# Antibody variants against a RelE/StbE family toxin

The target was a type II toxin-antitoxin system mRNA interferase toxin of the RelE/StbE family, from Epsilonproteobacteria.

Target sequence: MLDIAIHKTFTKDVKKAKLNPTNSAKLFMYISLLLNGEELPSQSKDHDLTGTYQDTREFHISGDLLVVYRIEENTLELLRLGTHSQLFK

Starting Fv, numbered sequentially along each chain: VH: QVQLVQSGAEVKKPGASVKVSCKGSGYTFTDYYIHWVRQAPGQRLEWIGEIRVVSGRTKYNQKFKGRVTLTVDISASTAYMELSSLRSEDTAVYYCARQPDMNFVNFQLDIWGQGTLVTVSS VL: DVVMTQSPLSLPVTPGEPASISCRSSQSLVDEHGVTLLNWYLQKPGQSPQLLIYGASKRASGVPDRFSGSGSGTDFTLKISRVEAEDVGVYYCMQMFQYPRTFGQGTKVEIK

The two are predicted to dock like this:
Amino acid sequence: MLDIAIHKTFTKDVKKAKLNPTNSAKLFMYISLLLNGEELPSQSKDHDLTGTYQDTREFHISGDLLVVYRIEENTLELLRLGTHSQLFK
Amino acid sequence: QVQLVQSGAEVKKPGASVKVSCKGSGYTFTDYYIHWVRQAPGQRLEWIGEIRVVSGRTKYNQKFKGRVTLTVDISASTAYMELSSLRSEDTAVYYCARQPDMNFVNFQLDIWGQGTLVTVSS
Amino acid sequence: DVVMTQSPLSLPVTPGEPASISCRSSQSLVDEHGVTLLNWYLQKPGQSPQLLIYGASKRASGVPDRFSGSGSGTDFTLKISRVEAEDVGVYYCMQMFQYPRTFGQGTKVEIK
Repeated sequence: MLDIAIHKTFTKDVKKAKLNPTNSAKLFMYISLLLNGEELPSQSKDHDLTGTYQDTREFHISGDLLVVYRIEENTLELLRLGTHSQLFK
Repeated sequence: QVQLVQSGAEVKKPGASVKVSCKGSGYTFTDYYIHWVRQAPGQRLEWIGEIRVVSGRTKYNQKFKGRVTLTVDISASTAYMELSSLRSEDTAVYYCARQPDMNFVNFQLDIWGQGTLVTVSS
Repeated sequence: DVVMTQSPLSLPVTPGEPASISCRSSQSLVDEHGVTLLNWYLQKPGQSPQLLIYGASKRASGVPDRFSGSGSGTDFTLKISRVEAEDVGVYYCMQMFQYPRTFGQGTKVEIK
């Protein structure tokens, strides 16, 4: 099972997002799958970002709500959580 | 004040190695990547590689793979570039520059070191 | 590798006149989120490079508004609306879209 690192930006993003119980459950489920080296469900649209984002990945909790993460040296790093416009615009 | 301060000029013979240091101050060193870029006399800037400070993870320009090693010493807020098997065409000014980690919109080298001249001659 | 091509390579200017520098990439620099990964740097004589423009069009902190960047895809332009004596030096475009990171040849701006 991977180690976990939660960056201060992710913690701030989660507080701001005020996730409902359904999205919280999906977040916990997807983090658990990643920690165990398992693939996420197809609806998460989990994929690599370009080399621009320096080996990061994203998955969707819901349509516009996404998580940016990185797996590096046996560690799952949780980087950002938010809407597309919050993270990329 | 935010700055990157590099080690002094070096004169080396072909086949030797050089290790250039880059000390960051005035900011949280682990929030950044350090990039290394060189400029031979009269030539364009050439990207050597980058290191993610917090993890030590590197990416190298394949032109230099096998000869360049990037490292960091977090406790000293210092990044290092070591270039081995030096040739005369490695004579250049070597720069370090920082890039914010975790900023997914602004991919830029916002602060640069003063440069370190490395001269390779027999 | 993404090839970055600047023109002109030398640009003599008269103070107070406009200047324009072109940069072309061998492929699109726009990512899946619509972010354009093209930066402009100025290297003044005897100095290290300094960031002028990021994201093709956004001015870095402290950069005067006489500097503007434009373009998307593969064709980019840096404009100086009224050149000042302190603007002399070599201007470089740089792509951060993919590895290896690459620079243009540079455009030397000098007072004639």

All structures and binding outcomes here came from a structure prediction model, and none was measured experimentally.

## CDR-L1 and CDR-H2

The first candidate had serine in place of VH Arg52 (CDR-H2) and isoleucine in place of VL His33 (CDR-L1). Predicted affinity fell far below that of the starting design, the initial reference. Arg52 had formed salt bridges with target Glu72 and Glu77, while His33 had hydrogen-bonded to target Glu58 and His84. Neither replacement could offer the same chemistry, but the candidate could not be placed reliably, so its contacts were unknown.

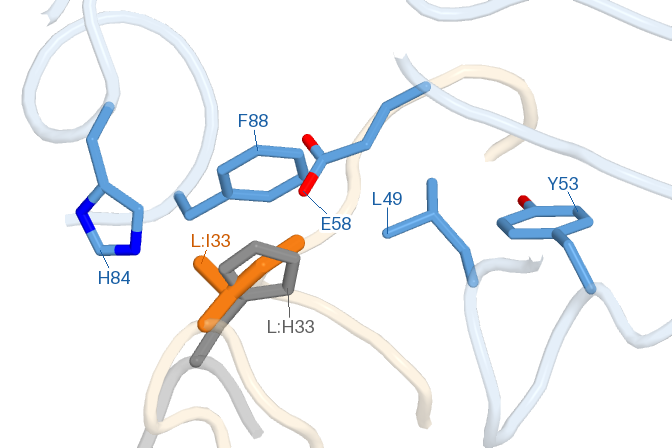
Isoleucine (orange) in place of VL His33 (gray), with target Leu49, Tyr53, Glu58, His84 and Phe88 in blue. Throughout, dashed lines are the polar contacts of just the one model drawn; only those that persist from model to model count as bonds in the text.

Phenylalanine in place of VL Asp31, with leucine in place of VL His33, was computed to be highly unfavorable. Asp31 had hydrogen-bonded to target Tyr53, and the His33 ring had rested against target His84 and Phe88. No dependable binding mode emerged, perhaps because hydrocarbon side chains left the loop's polar partners unsatisfied.

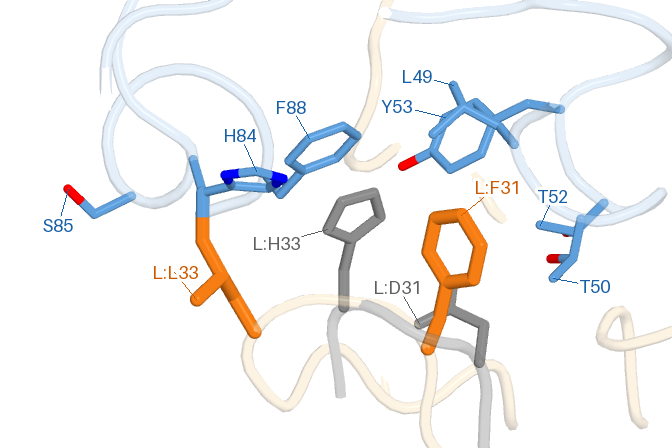
Phenylalanine in place of VL Asp31 and leucine in place of VL His33, near target Tyr53, His84 and Phe88.

The next candidate carried tyrosine in place of VH Ser55, tryptophan in place of VH Arg57, alanine in place of VL Glu32 and glutamine in place of VL His33. The modelled interaction got much weaker. Ser55 had hydrogen-bonded to target Glu72, Arg57 had paired with target Asp55 and Glu72, and Glu32 had hydrogen-bonded to target His47. With these changed alongside His33 and the new arrangement uncertain, no single swap could be blamed.

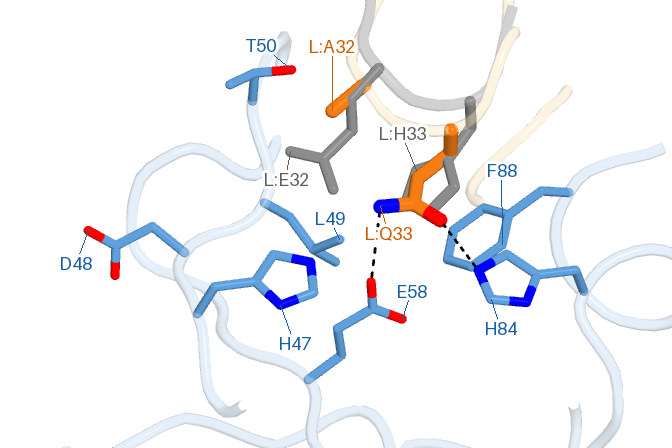
Alanine in place of VL Glu32 and glutamine in place of VL His33, near target His47, Glu58 and His84.

## CDR-H3 and its surroundings

Leucine in place of VH Gln99, glutamate in place of VH Met102 and lysine in place of VH Phe107, all in CDR-H3, came with arginine in place of VL Glu32. The set was predicted to be very harmful. Gln99 had hydrogen-bonded to target Gln54, Met102 had lain against target His7 and Leu79, and Phe107 against target Thr52 and Tyr53. Putting charges into those packing sites was plausibly costly, though no trustworthy complex was available to confirm it.

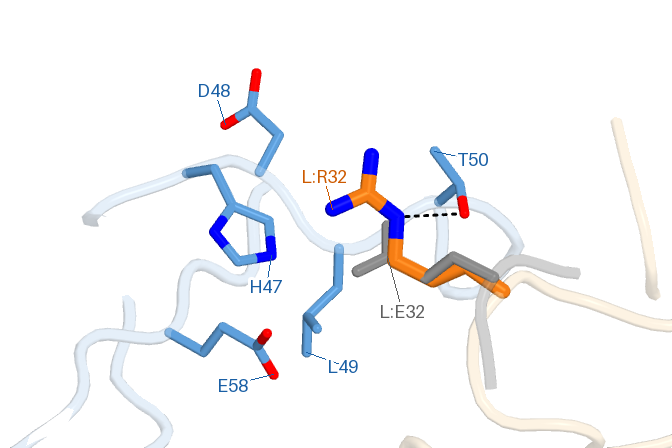
Arginine in place of VL Glu32, near target His47, Asp48 and Glu58.

With aspartate in place of VH Tyr33 (CDR-H1), isoleucine in place of VH Phe104 (CDR-H3), and tyrosine in place of VL Phe97 and phenylalanine in place of VL Tyr99 (both CDR-L3), predicted affinity stayed about level. Ile104 covered target Tyr53, Val68, Arg80 and Phe88 as phenylalanine had, suggesting that an aromatic ring was dispensable there. Tyr33's hydrogen bonds to target Gln54 and Arg70 disappeared, possibly offset by new backbone bonds from Ile104 to target Tyr53 and from Tyr97 to target Thr52. The reference was unchanged.

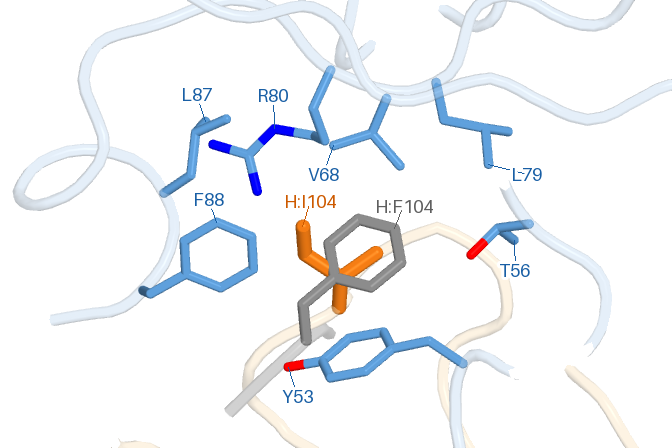
Isoleucine in place of VH Phe104, among target Tyr53, Val68, Leu79, Arg80 and Phe88.

Proline in place of VH Phe107, on its own, was predicted to be helpful, and this candidate became the reference. Proline kept the contact with target Thr52 and gave up target Tyr53, which VH Val105 now met, while VH Phe104 lost touch with target Arg80 and Phe88. Because proline restricts the backbone, the benefit may have come from holding CDR-H3 in a suitable shape.

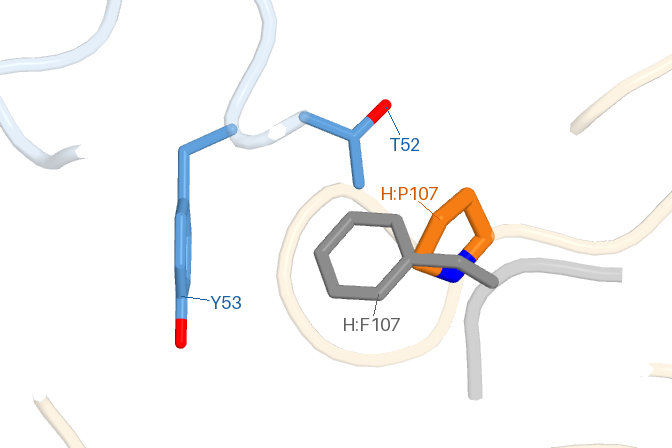
Proline in place of VH Phe107, beside target Thr52 and Tyr53.

## CDR-H2 and the patch around target Glu72

Predicted affinity decreased sharply with proline in place of VH Arg52. The arginine had bridged to target Glu72 and Glu77 despite lying beside the positive target Arg70, and without it the model found no convincing placement. This isolated swap suggested that Arg52 mattered, although lost charge could not be separated from proline's effect on the backbone.

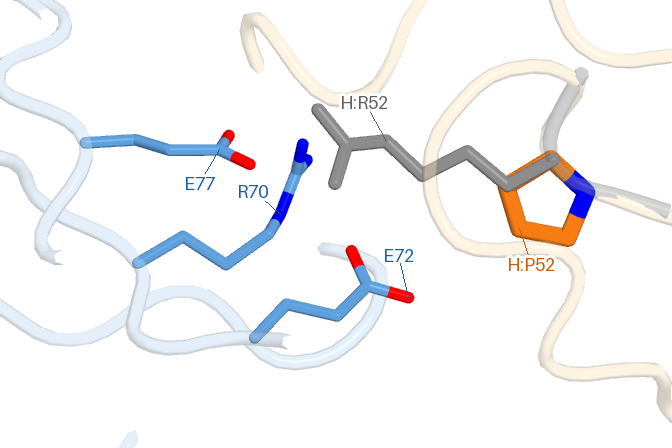
Proline in place of VH Arg52, overlaid on the reference pose, with target Arg70, Glu72 and Glu77.

Proline in place of VH Ser55, together with aspartate in place of VH Asn106 (CDR-H3), made the modelled interaction weaker. Pro55 still sat against target Glu72 and Glu73 but lacked the hydroxyl to hydrogen-bond to Glu72. Asp106 lost asparagine's bond to the backbone of target Lys89 and only grazed target Thr52. Both swaps removed a hydrogen-bond donor, and either could have caused the decline.

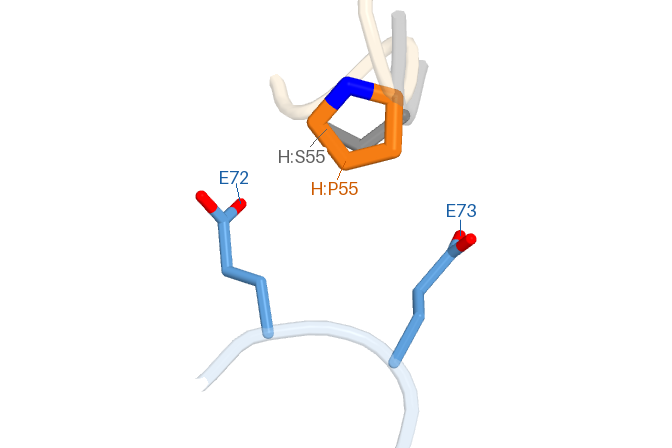
Proline in place of VH Ser55, beside target Glu72 and Glu73.

Another candidate combined arginine in place of VH Tyr33, isoleucine in place of both VH Arg52 and VH Phe104, and tyrosine in place of VL His33. It was computed to be strongly unfavorable, and its position on the target was unresolved. Ile104 had been tolerated in an earlier combination, so likelier causes were the loss of the Arg52 salt bridges or His33 hydrogen bonds, or the new charge where Tyr33 had met target Gln54.

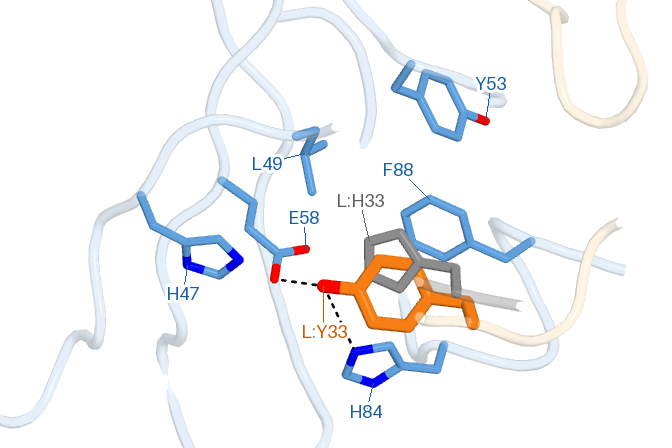
Tyrosine in place of VL His33, near target Glu58, His84 and Phe88.

## The target's Thr52 loop and C-terminus

Isoleucine in place of VL Phe97 was predicted to be harmless but no improvement, and was not carried forward. A backbone-to-backbone hydrogen bond with target Thr52 gave way to glancing contact with target Gly51 and Thr52. That bond apparently contributed little.

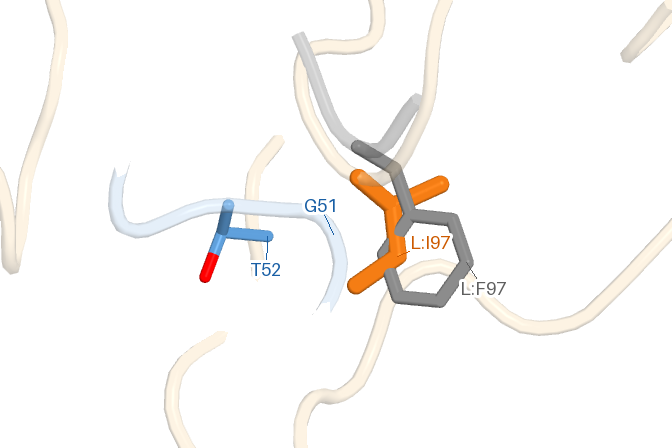
Isoleucine in place of VL Phe97, beside target Gly51 and Thr52.

With histidine in place of VH Asn106 and tryptophan in place of VL Lys58 (CDR-L2), predicted affinity rose, and both swaps entered the reference. Histidine, which like asparagine can donate a hydrogen bond, preserved the bond to the backbone of target Lys89. Trp58 lost lysine's bond to that backbone and found no lasting partner. The contacts did not explain the gain.

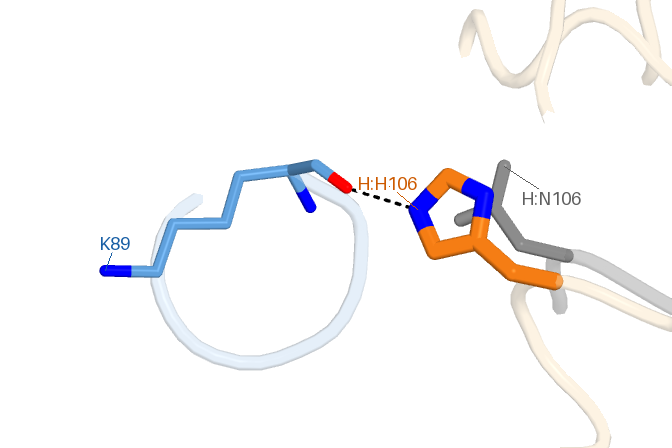
Histidine in place of VH Asn106, beside target Lys89.

Arginine in place of VH Tyr33, paired with phenylalanine in place of VL Glu32, greatly weakened the modelled interaction. Tyr33 had only brushed target Arg70, but arginine there risked charge repulsion, and phenylalanine could not reproduce Glu32's hydrogen bond to target His47. Both explanations remained tentative without a reliable structure.

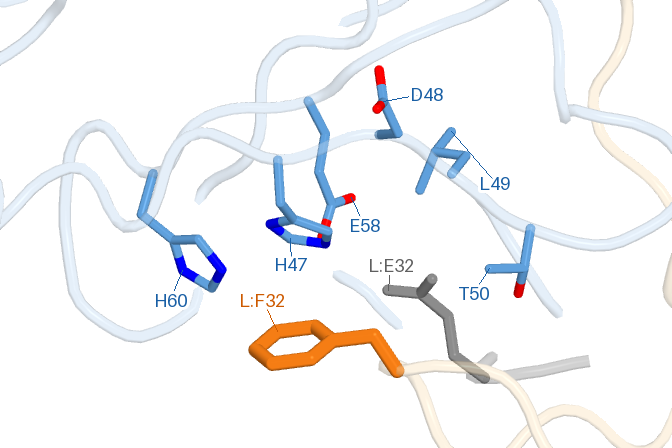
Phenylalanine in place of VL Glu32, near target His47, Glu58 and His60.

Glycine in place of VH Pro107 was predicted to be very harmful. Contact between this position and target Thr52 lapsed, as did the bond from VH His106 to target Lys89. Gains elsewhere, including a salt bridge from VH Lys59 to target Asp55, did not compensate. Glycine is the most flexible residue, so the result fitted the idea that proline steadied the loop.

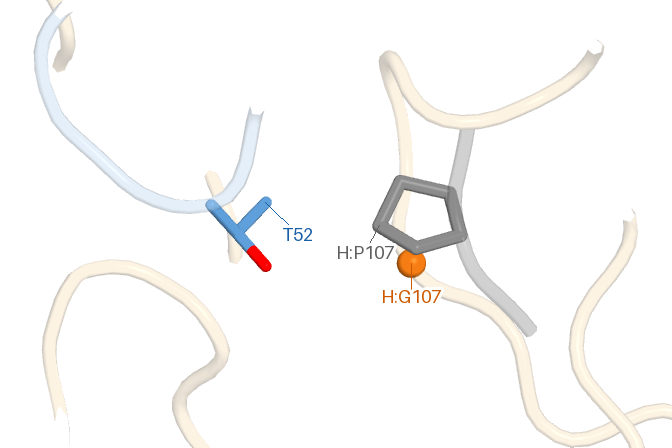
Glycine in place of VH Pro107, beside target Thr52.

Glutamate in place of VH Asp101 (CDR-H3) and serine in place of VH Pro107 were combined with leucine in place of VL Val35 (CDR-L1) and threonine in place of VL Tyr99. Predicted affinity decreased. The longer Glu101 kept the salt bridge to target Arg70 but approached the negative target Glu77. Ser107 hydrogen-bonded to target Thr52, yet VH His106 again lost target Lys89. The VL positions kept their contacts, making repulsion or a looser CDR-H3 the more plausible causes.

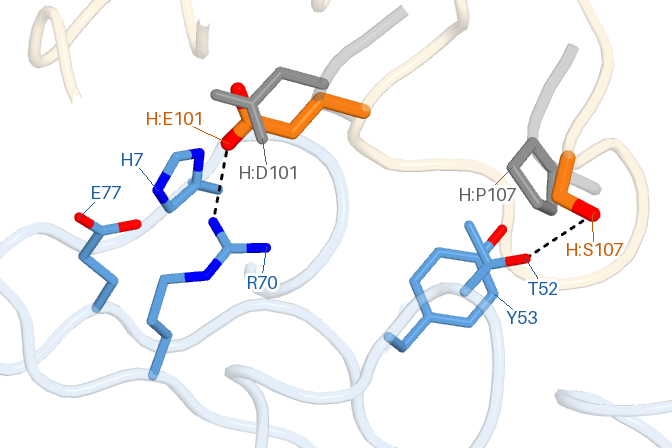
Glutamate in place of VH Asp101 and serine in place of VH Pro107, near target Thr52, Arg70 and Glu77.

Serine in place of VH Gln99 came with phenylalanine in place of VL Leu37 (CDR-L1), lysine in place of VL Trp58 and leucine in place of VL Tyr99. The modelled interaction got stronger, and this candidate became the reference. The restored Lys58 only skimmed target Lys89, and the other new side chains made no persistent target contact. Backbone hydrogen bonds appeared from VH Asp101 to target Arg70 and from VL His33 to target His84, suggesting an indirect adjustment of the loops that could not be credited to any one swap.

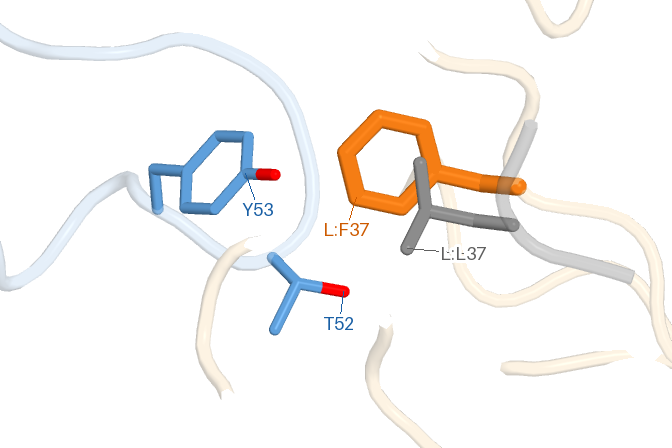
Phenylalanine in place of VL Leu37, near target Thr52 and Tyr53.

## The interface as a whole

That last candidate was the best overall, with predicted affinity far above the start and a moderately confident modelled interface. It differed from the start by VH Ser99, His106 and Pro107, and VL Phe37 and Leu99.

Final Fv: VH: QVQLVQSGAEVKKPGASVKVSCKGSGYTFTDYYIHWVRQAPGQRLEWIGEIRVVSGRTKYNQKFKGRVTLTVDISASTAYMELSSLRSEDTAVYYCARSPDMNFVHPQLDIWGQGTLVTVSS VL: DVVMTQSPLSLPVTPGEPASISCRSSQSLVDEHGVTFLNWYLQKPGQSPQLLIYGASKRASGVPDRFSGSGSGTDFTLKISRVEAEDVGVYYCMQMFQLPRTFGQGTKVEIK

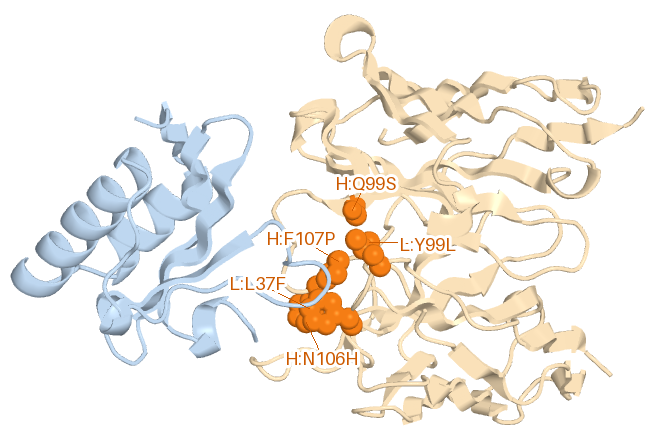
The final complex, with the target pale blue, the binder pale orange and side chains differing from the start as orange spheres.

The predictions favored matched charges and hydrogen bonds around target Asp55, Arg70, Glu72 and Glu77: arginines at VH 52 and 57, a small hydroxyl at VH 55 and a short acid at VH 101. Hydrophobic side chains at VH 102, 104 and 105 and VL 35 covered target Val68, Leu79 and Phe88. CDR-H3 fared best with a hydrogen-bond donor at VH 106 for the target Lys89 backbone and proline at VH 107, the only improvement isolated by a single swap. In CDR-L1, the favored residues were VL Glu32, facing target His47, and VL His33, whose polar ring engaged target Glu58, His84 and Phe88.

The clearest things to avoid were proline at VH 52 and glycine at VH 107. Every candidate that replaced VL Glu32 or His33 also had much lower predicted affinity, though always alongside other swaps. VL 97 and 99, in CDR-L3, appeared to leave more room for variation.